The target is an acyltransferase.

Target sequence: MKVGKNTVLPKMHVTWPHQVSIGNKCILEHNISFKFDGIQKPGPSITIGDNAFIGSGCEFNIRKAIHIGNDALIASGCKFIDHDHGYKLGSAIRVQHGVEAEITLGNDVWLGCNVVVLKGVTIGNGGIVAAGAVVTKSIPENEVWGGIPARKLSGRK

Starting minibinder sequence: SSEADRIVSEEEIGAYFVEAYGSSEALRALRATERARMEGDVEKLRAALKEFRRLLKKYRKEQQ

The predicted pose of the binder on its target:
Amino acid sequence: MKVGKNTVLPKMHVTWPHQVSIGNKCILEHNISFKFDGIQKPGPSITIGDNAFIGSGCEFNIRKAIHIGNDALIASGCKFIDHDHGYKLGSAIRVQHGVEAEITLGNDVWLGCNVVVLKGVTIGNGGIVAAGAVVTKSIPENEVWGGIPARKLSGRK
Amino acid sequence: SSEADRIVSEEEIGAYFVEAYGSSEALRALRATERARMEGDVEKLRAALKEFRRLLKKYRKEQQ
């Protein structure tokens, strides 16, 4: 695991440390999970920039990639899932493969607690997501979204 | 930290978000408040929360 200066890590769950890169001056709380379950590759596939805050219990469930820019504020219990499962009849859902699409968070992104971000989502620089939202579509820079599924609430002024 | 949580809880931050999301300046102040709460910096938290409440009051008046 690549870790920048002045970043101190708590005990956490990391399946493949070489897949994770965390920048400088980050604060990570307890019970964070960096779970990579994709095709083996050099990495990193889970990247966090500088000066990020990642709240307790956040889960990165990644098969392709997630990239988070600088100055992110990610509150407790957020989950990032960059894949799905097929649900065709005749087989159990858990064994069906779906689509993988990377997740990208820009700089200065703020997620409220218990936000779920799904495959293929890009949250632009300065994007804000209300607590409890399920983000299924990309969020333009400086917009504020919320709800299930998340919808635009307002722009930052 | 437990002292930061007694000053303002995660639940209260969520409620403030619902009140304030129409105001970018109030949301910026609320972000600073949440960052201070998560960092456990009680002095910074009290200052940020005071500024947020000032901006929220201003926003409420603009809605009247």

All structures and binding changes here come from a computational model of the interface, and none is measured.

Is L27G predicted to leave the target bound more firmly than the parent does? The parent is the best design so far, for now the starting one, and its Leu27, in helix 3, rests against the target's Trp110.

Result: No, less firmly, the model predicts, and the edit is dropped. The candidate has no reliable pose from which to read contacts. Glycine probably uncovers the tryptophan ring and makes the helix less stable.

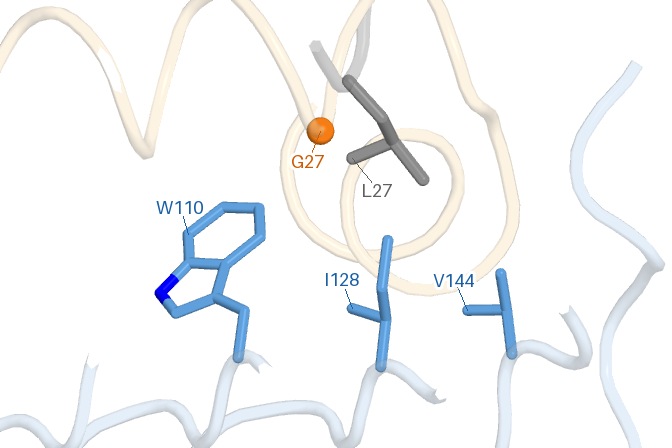
L27G overlaid on the parent's pose, with the old side chain gray, the new residue orange, and target Trp110, Ile128 and Val144 blue. The close-ups each come from a single predicted structure, whose polar contacts are dashed; the text counts only contacts that most of the models share.

Would Y21N/R28M/R31D tighten or loosen the modelled grip? Binder Tyr21 touches target Leu153 and makes a backbone hydrogen bond to Ser154, while binder Arg28 grazes target Lys157. Binder Arg31 lies against target Leu73 and Trp110, bonds to Asp71's backbone and forms a salt bridge with Asp108.

Result: Loosen it, by prediction, so the parent stays. The pose is uncertain. An aspartate facing target Asp108 should be repelled, though any of the edits could contribute.

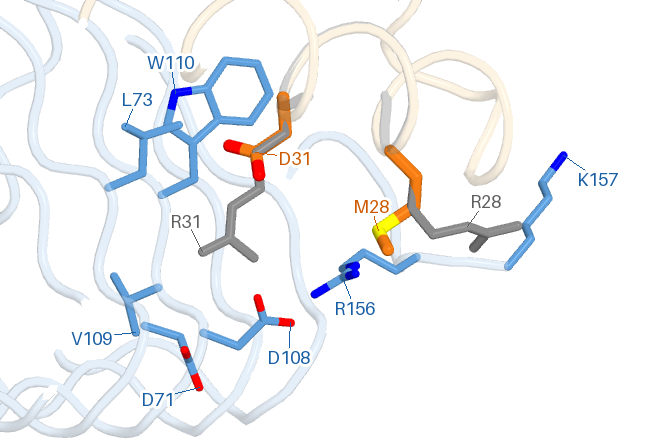
R31D and R28M overlaid on the parent's pose, near target Asp108, Trp110 and Lys157.

Should Y21N/L30M/M38H be considered a downgrade? In the parent, Tyr21 meets target Leu153, Leu30 meets target Trp110, and Met38 covers target Phe53, Leu73 and Ala75.

Result: Yes, a predicted downgrade, and it is set aside. The model cannot place the binder with confidence. Asparagine and histidine plausibly suit these greasy patches poorly, but their effects are not separated.

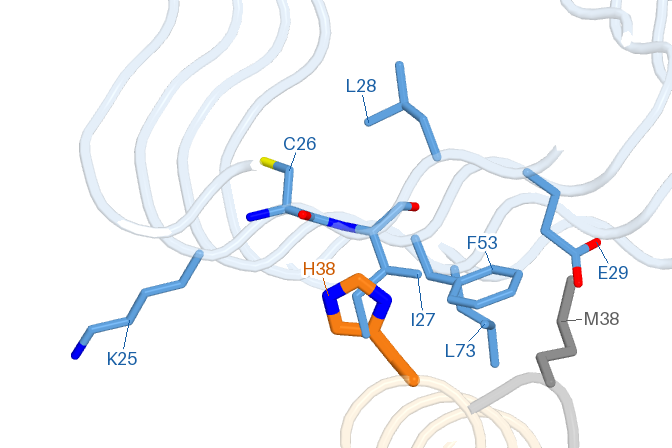
M38H overlaid on the parent's pose, near target Ile27, Phe53 and Leu73.

In the model, does Y21T/G22E tighten or loosen the complex? Binder Tyr21 contacts target Leu153 and Ser154 from helix 2, and Gly22, in the following loop, makes a backbone hydrogen bond to target Lys157.

Result: It loosens the modelled complex, and the parent stands. No dependable pose emerges. Threonine may be too short to replace the ring, or the turn may need glycine's flexibility.

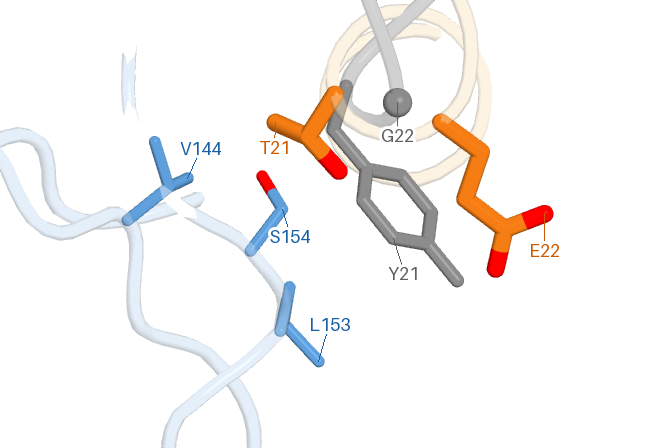
Y21T and G22E with target Val144, Leu153 and Ser154.

Is L27I/R28W better, worse or the same for predicted binding? The parent's Leu27 leans on target Trp110, and its Arg28 only brushes target Lys157.

Result: About the same in the prediction, so neither edit is kept. Binder Ile27 lightly touches target Trp110, Ile128 and Val144, and binder Trp28 grazes target Asn142. The binder's Ser24 and Glu39 each lose a contact. Glancing new contacts may simply offset those lost.

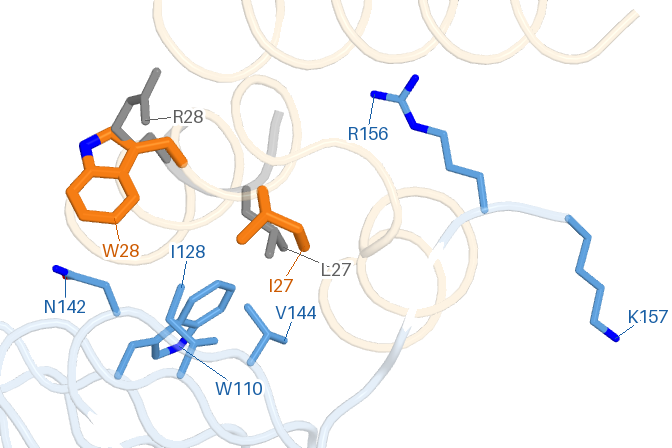
L27I and R28W with target Trp110, Ile128, Asn142 and Val144.

After V18M/R31K, is the binder predicted to bind more or less avidly? Its Val18 has no lasting target contact. Its Arg31 engages target Asp71, Leu73, Asp108 and Trp110, but sits near the target's similarly charged Arg156.

Result: Far more avidly, the model suggests, and this candidate becomes the parent. Lys31 keeps the packing and the salt bridge, bonds to the backbone of target Asp108 instead of Asp71, and is no longer close to target Arg156. Met18 makes no steady contact, so a better fit for lysine is the likelier explanation, although the edits are not tested apart.

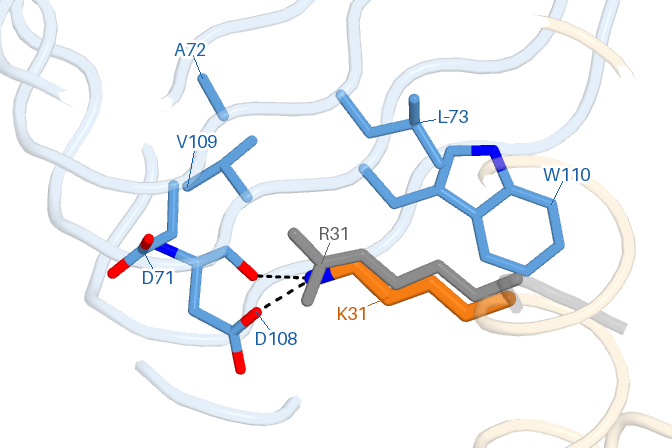
R31K with target Asp71, Leu73, Asp108 and Trp110.

In the model, does E10S/S23W/S24D leave the target held more firmly than the new parent does? Binder Glu10 lies against target Cys113, while binder Ser23 and Ser24 have no persistent contacts.

Result: No, far less firmly by prediction, and the edits are discarded. The binder's placement is unresolved. Serine may fall short of target Cys113, or the other edits may disturb the start of helix 3.

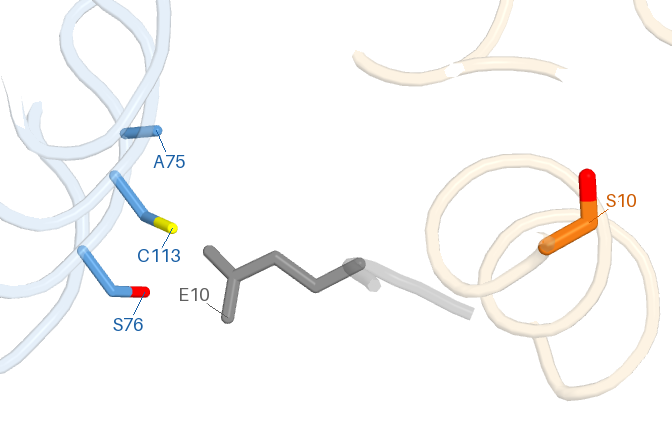
E10S overlaid on the parent's pose, near target Ala75, Ser76 and Cys113.

Would E39Q tighten or loosen the computed grip? Binder Glu39, at the end of helix 3, rests on target Phe53.

Result: Tighten it, the model predicts, and the edit is carried forward. Gln39 still meets Phe53, and a neutral amide probably sits more comfortably beside that ring than a charge does. Elsewhere, binder Glu10 gains a hydrogen bond to target Ser76's backbone and binder Leu27 reaches target Ile128, while binder Arg35 loses its bond to target Asp71.

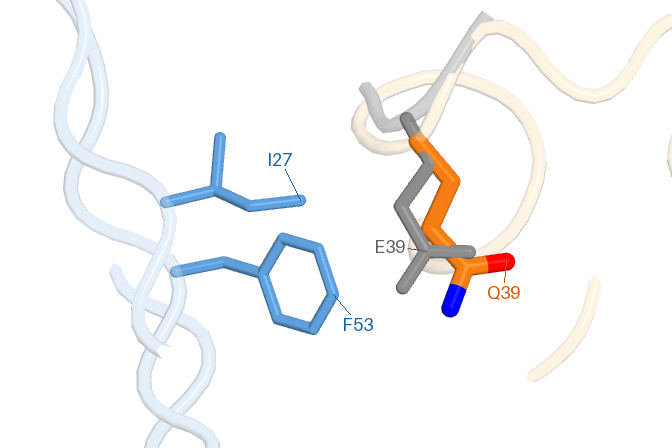
E39Q with target Ile27 and Phe53.

Should we count Y21F/R35H/Q63I as a downgrade? Binder Tyr21 touches target Leu153, and binder Gln63 touches target Lys157. Binder Arg35 lies across target Phe53 and Leu73 and pairs with Asp108.

Result: Yes, a large predicted downgrade, so the parent is retained. With no trustworthy pose, the cause is open. Histidine, shorter and mostly neutral, would probably lose the salt bridge, but the other edits may also matter.

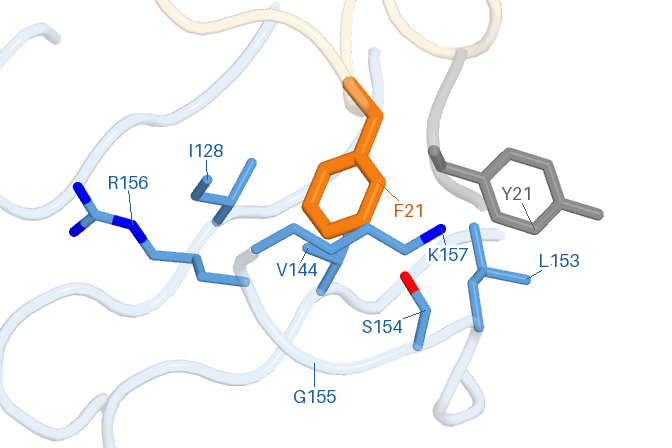
Y21F with target Val144, Leu153, Ser154 and Lys157.

Does R28D tighten or loosen the modelled complex? In this parent, Arg28 has no regular partner on the target.

Result: Neither; predicted binding is about unchanged, and the edit is not adopted. Asp28 forms a salt bridge with target Arg156, and binder Tyr21 regains its backbone bond to target Ser154. However, binder Lys31 now sits near Arg156, and that repulsion may cancel the gains.

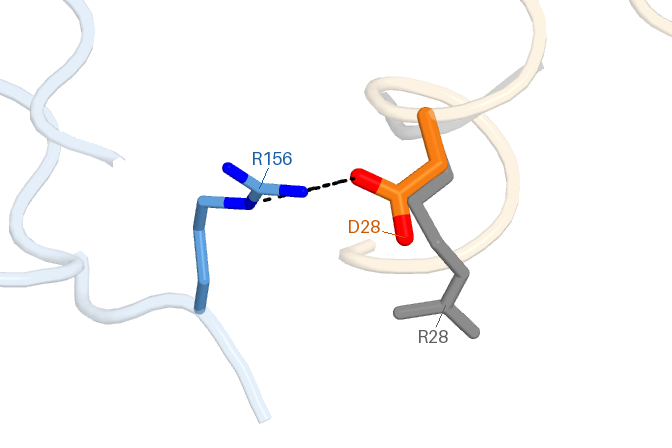
R28D with target Arg156.

Is G14A/G40K better, worse or the same as the parent? Neither binder glycine, Gly14 in helix 2 or Gly40 in the loop after helix 3, steadily touches the target.

Result: Far worse in the prediction, and the parent stays. The model finds no convincing pose, and the parent's contacts do not explain the loss.

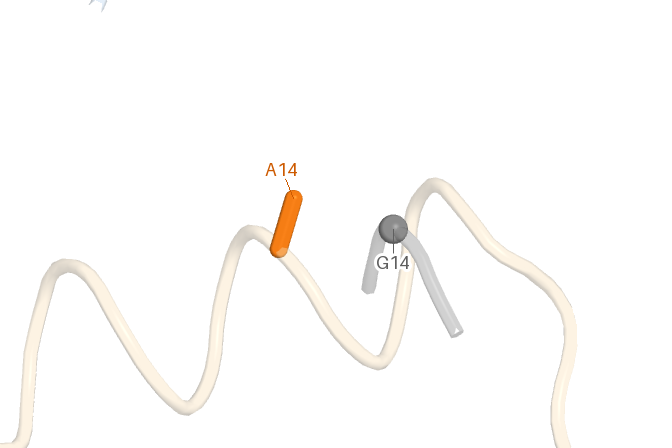
G14A overlaid on the parent's pose, with no target residue close enough to draw.

After G14A/R28D/G40K, is the binder expected to bind more or less avidly? None of the three residues being replaced holds a steady target contact.

Result: More avidly, according to the model, and this becomes the parent. Binder Lys40 forms a salt bridge with target Glu29, and binder Ala14 grazes target Ala131. The new charge pair plausibly helps. Yet the same two edits fare far worse without R28D, which alone changes little, so the gain belongs to the combination. Asp28 has no stable contact here to explain that dependence.

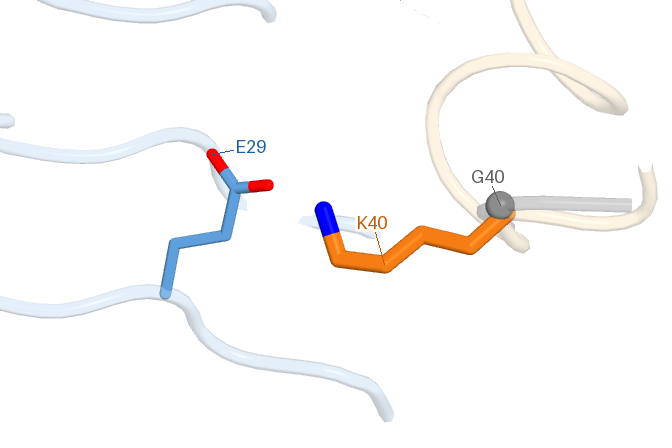
G40K with target Glu29.

Is K31M predicted to leave the target bound more firmly? Binder Lys31 rests on target Trp110 and holds Asp108 through both a salt bridge and a hydrogen bond to its backbone.

Result: No, far less firmly in the model, so lysine stays. The pose becomes unreliable. Methionine has similar reach but no charged amino group, which suggests that the polar links to target Asp108 matter greatly.

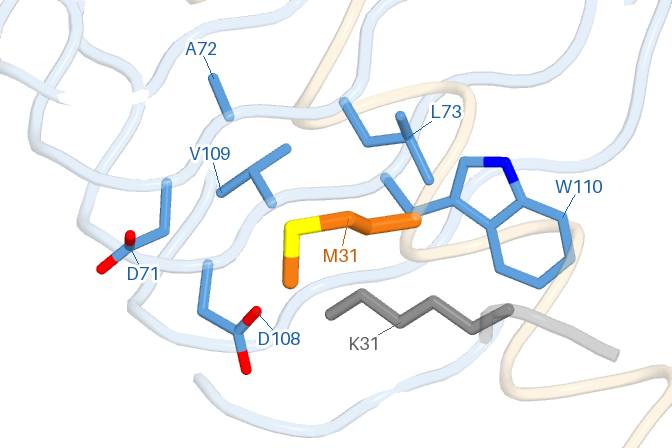
K31M overlaid on the parent's pose, near target Leu73, Asp108 and Trp110.

Would E10K/L27F/R35Y tighten or loosen the modelled grip? Binder Glu10 hydrogen-bonds to target Ser76 and touches Cys113. Binder Leu27 nestles against target Trp110, Ile128 and Val144, and binder Arg35 engages target Phe53, Leu73 and Asp108.

Result: Loosen it greatly, by prediction, and nothing is kept. No clear binding arrangement remains. The charge reversal could break the bonds to Ser76, and the two rings could crowd the interface, with tyrosine also forfeiting a salt bridge.

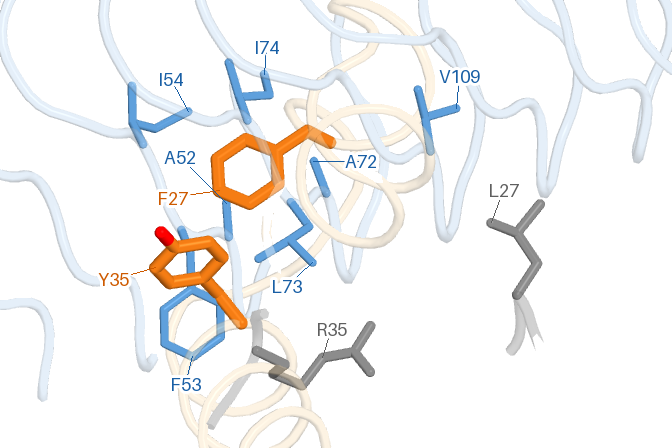
R35Y and L27F overlaid on the parent's pose, with target Phe53, Leu73 and Val109.

Should S24E/Q39S be considered a downgrade? Binder Ser24 hydrogen-bonds to target Arg156, and binder Gln39 sits against target Phe53.

Result: No, essentially a lateral move in the model, and the parent is unchanged. Glu24 lies against Arg156 without a salt bridge, and Ser39 still touches Phe53. Both sites seem to tolerate some variation, unless opposing effects cancel.

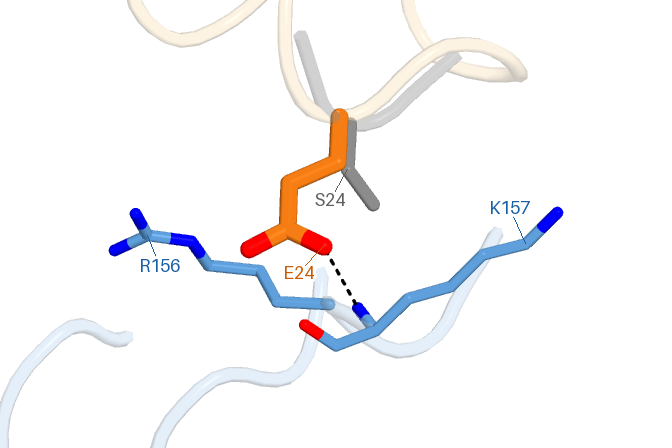
S24E with target Arg156 and Lys157.

In the model, does K31L tighten or loosen the complex? The parent's Lys31 still pairs with target Asp108 and lies along Trp110.

Result: It loosens the modelled complex sharply and is dropped. The binder cannot be placed reliably. Branched leucine fares like flexible methionine, so hydrophobic contact alone apparently cannot replace the charge pair.

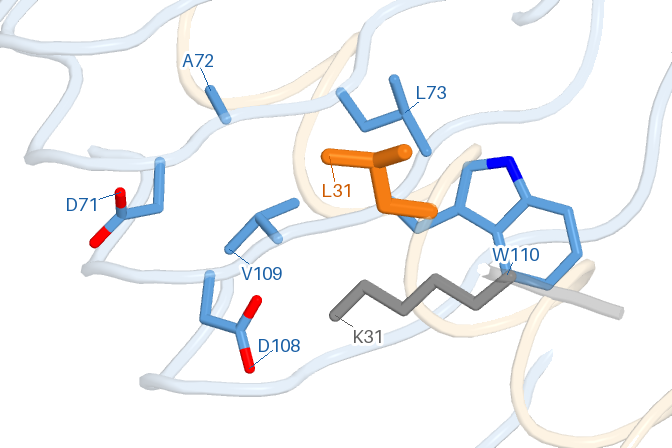
K31L overlaid on the parent's pose, near target Leu73, Asp108 and Trp110.

Is L30S/K31M/R35L better, worse or the same for predicted binding? Binder Leu30 and Lys31 both touch target Trp110. Binder Lys31 and Arg35 both pair with target Asp108, and Arg35 also covers target Phe53 and Leu73.

Result: Far worse, as computed, and the parent remains. There is no credible pose. Both positive partners of target Asp108 are gone, but K31M alone already causes a large predicted loss, so the cost of the other edits is unknown.

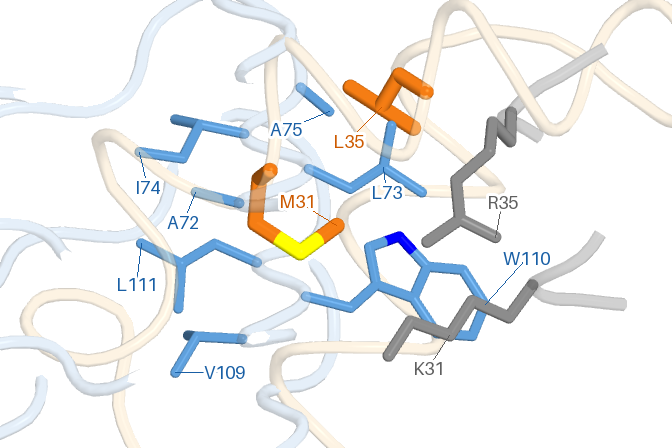
R35L and K31M overlaid on the parent's pose, near target Leu73, Val109 and Trp110.

The best candidate overall carries G14A/V18M/R28D/R31K/E39Q/G40K. It is predicted to bind far better than the starting design, with a confidently modelled interface.

Final sequence: SSEADRIVSEEEIAAYFMEAYGSSEALDALKATERARMQKDVEKLRAALKEFRRLLKKYRKEQQ

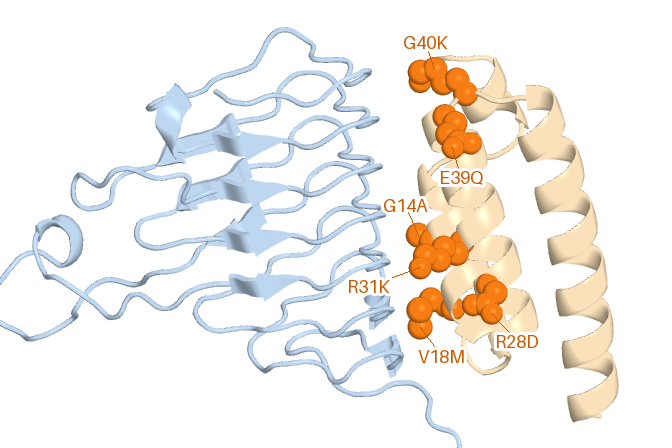
The final complex, with the target pale blue, the binder pale orange, and side chains that differ from the start as orange spheres.

What, then, does this target want from a binder? The predictions favor hydrophobic cover for its Trp110, Ile128 and Val144, supplied by binder Phe17 and Leu27, with Leu30 also on the tryptophan. Binder Tyr21 covers target Leu153, and binder Met38 covers target Phe53 and Leu73. Phe17 is never varied, so its role rests on contacts alone.

Among polar residues, the clearest predicted preference is for lysine at binder position 31, facing target Asp108 with binder Arg35 alongside. Neutral glutamine at position 39 is favored over glutamate beside target Phe53. At the edges, binder Glu10 bonds to target Ser76, and binder Lys40 pairs with target Glu29, though that edit is favored only together with G14A and R28D.

The predictions argue against a nonpolar residue at binder position 31 and glycine at 27. More tentatively, since those edits come in groups, they discourage small polar residues at 21 and the replacement of Glu10 or Arg35.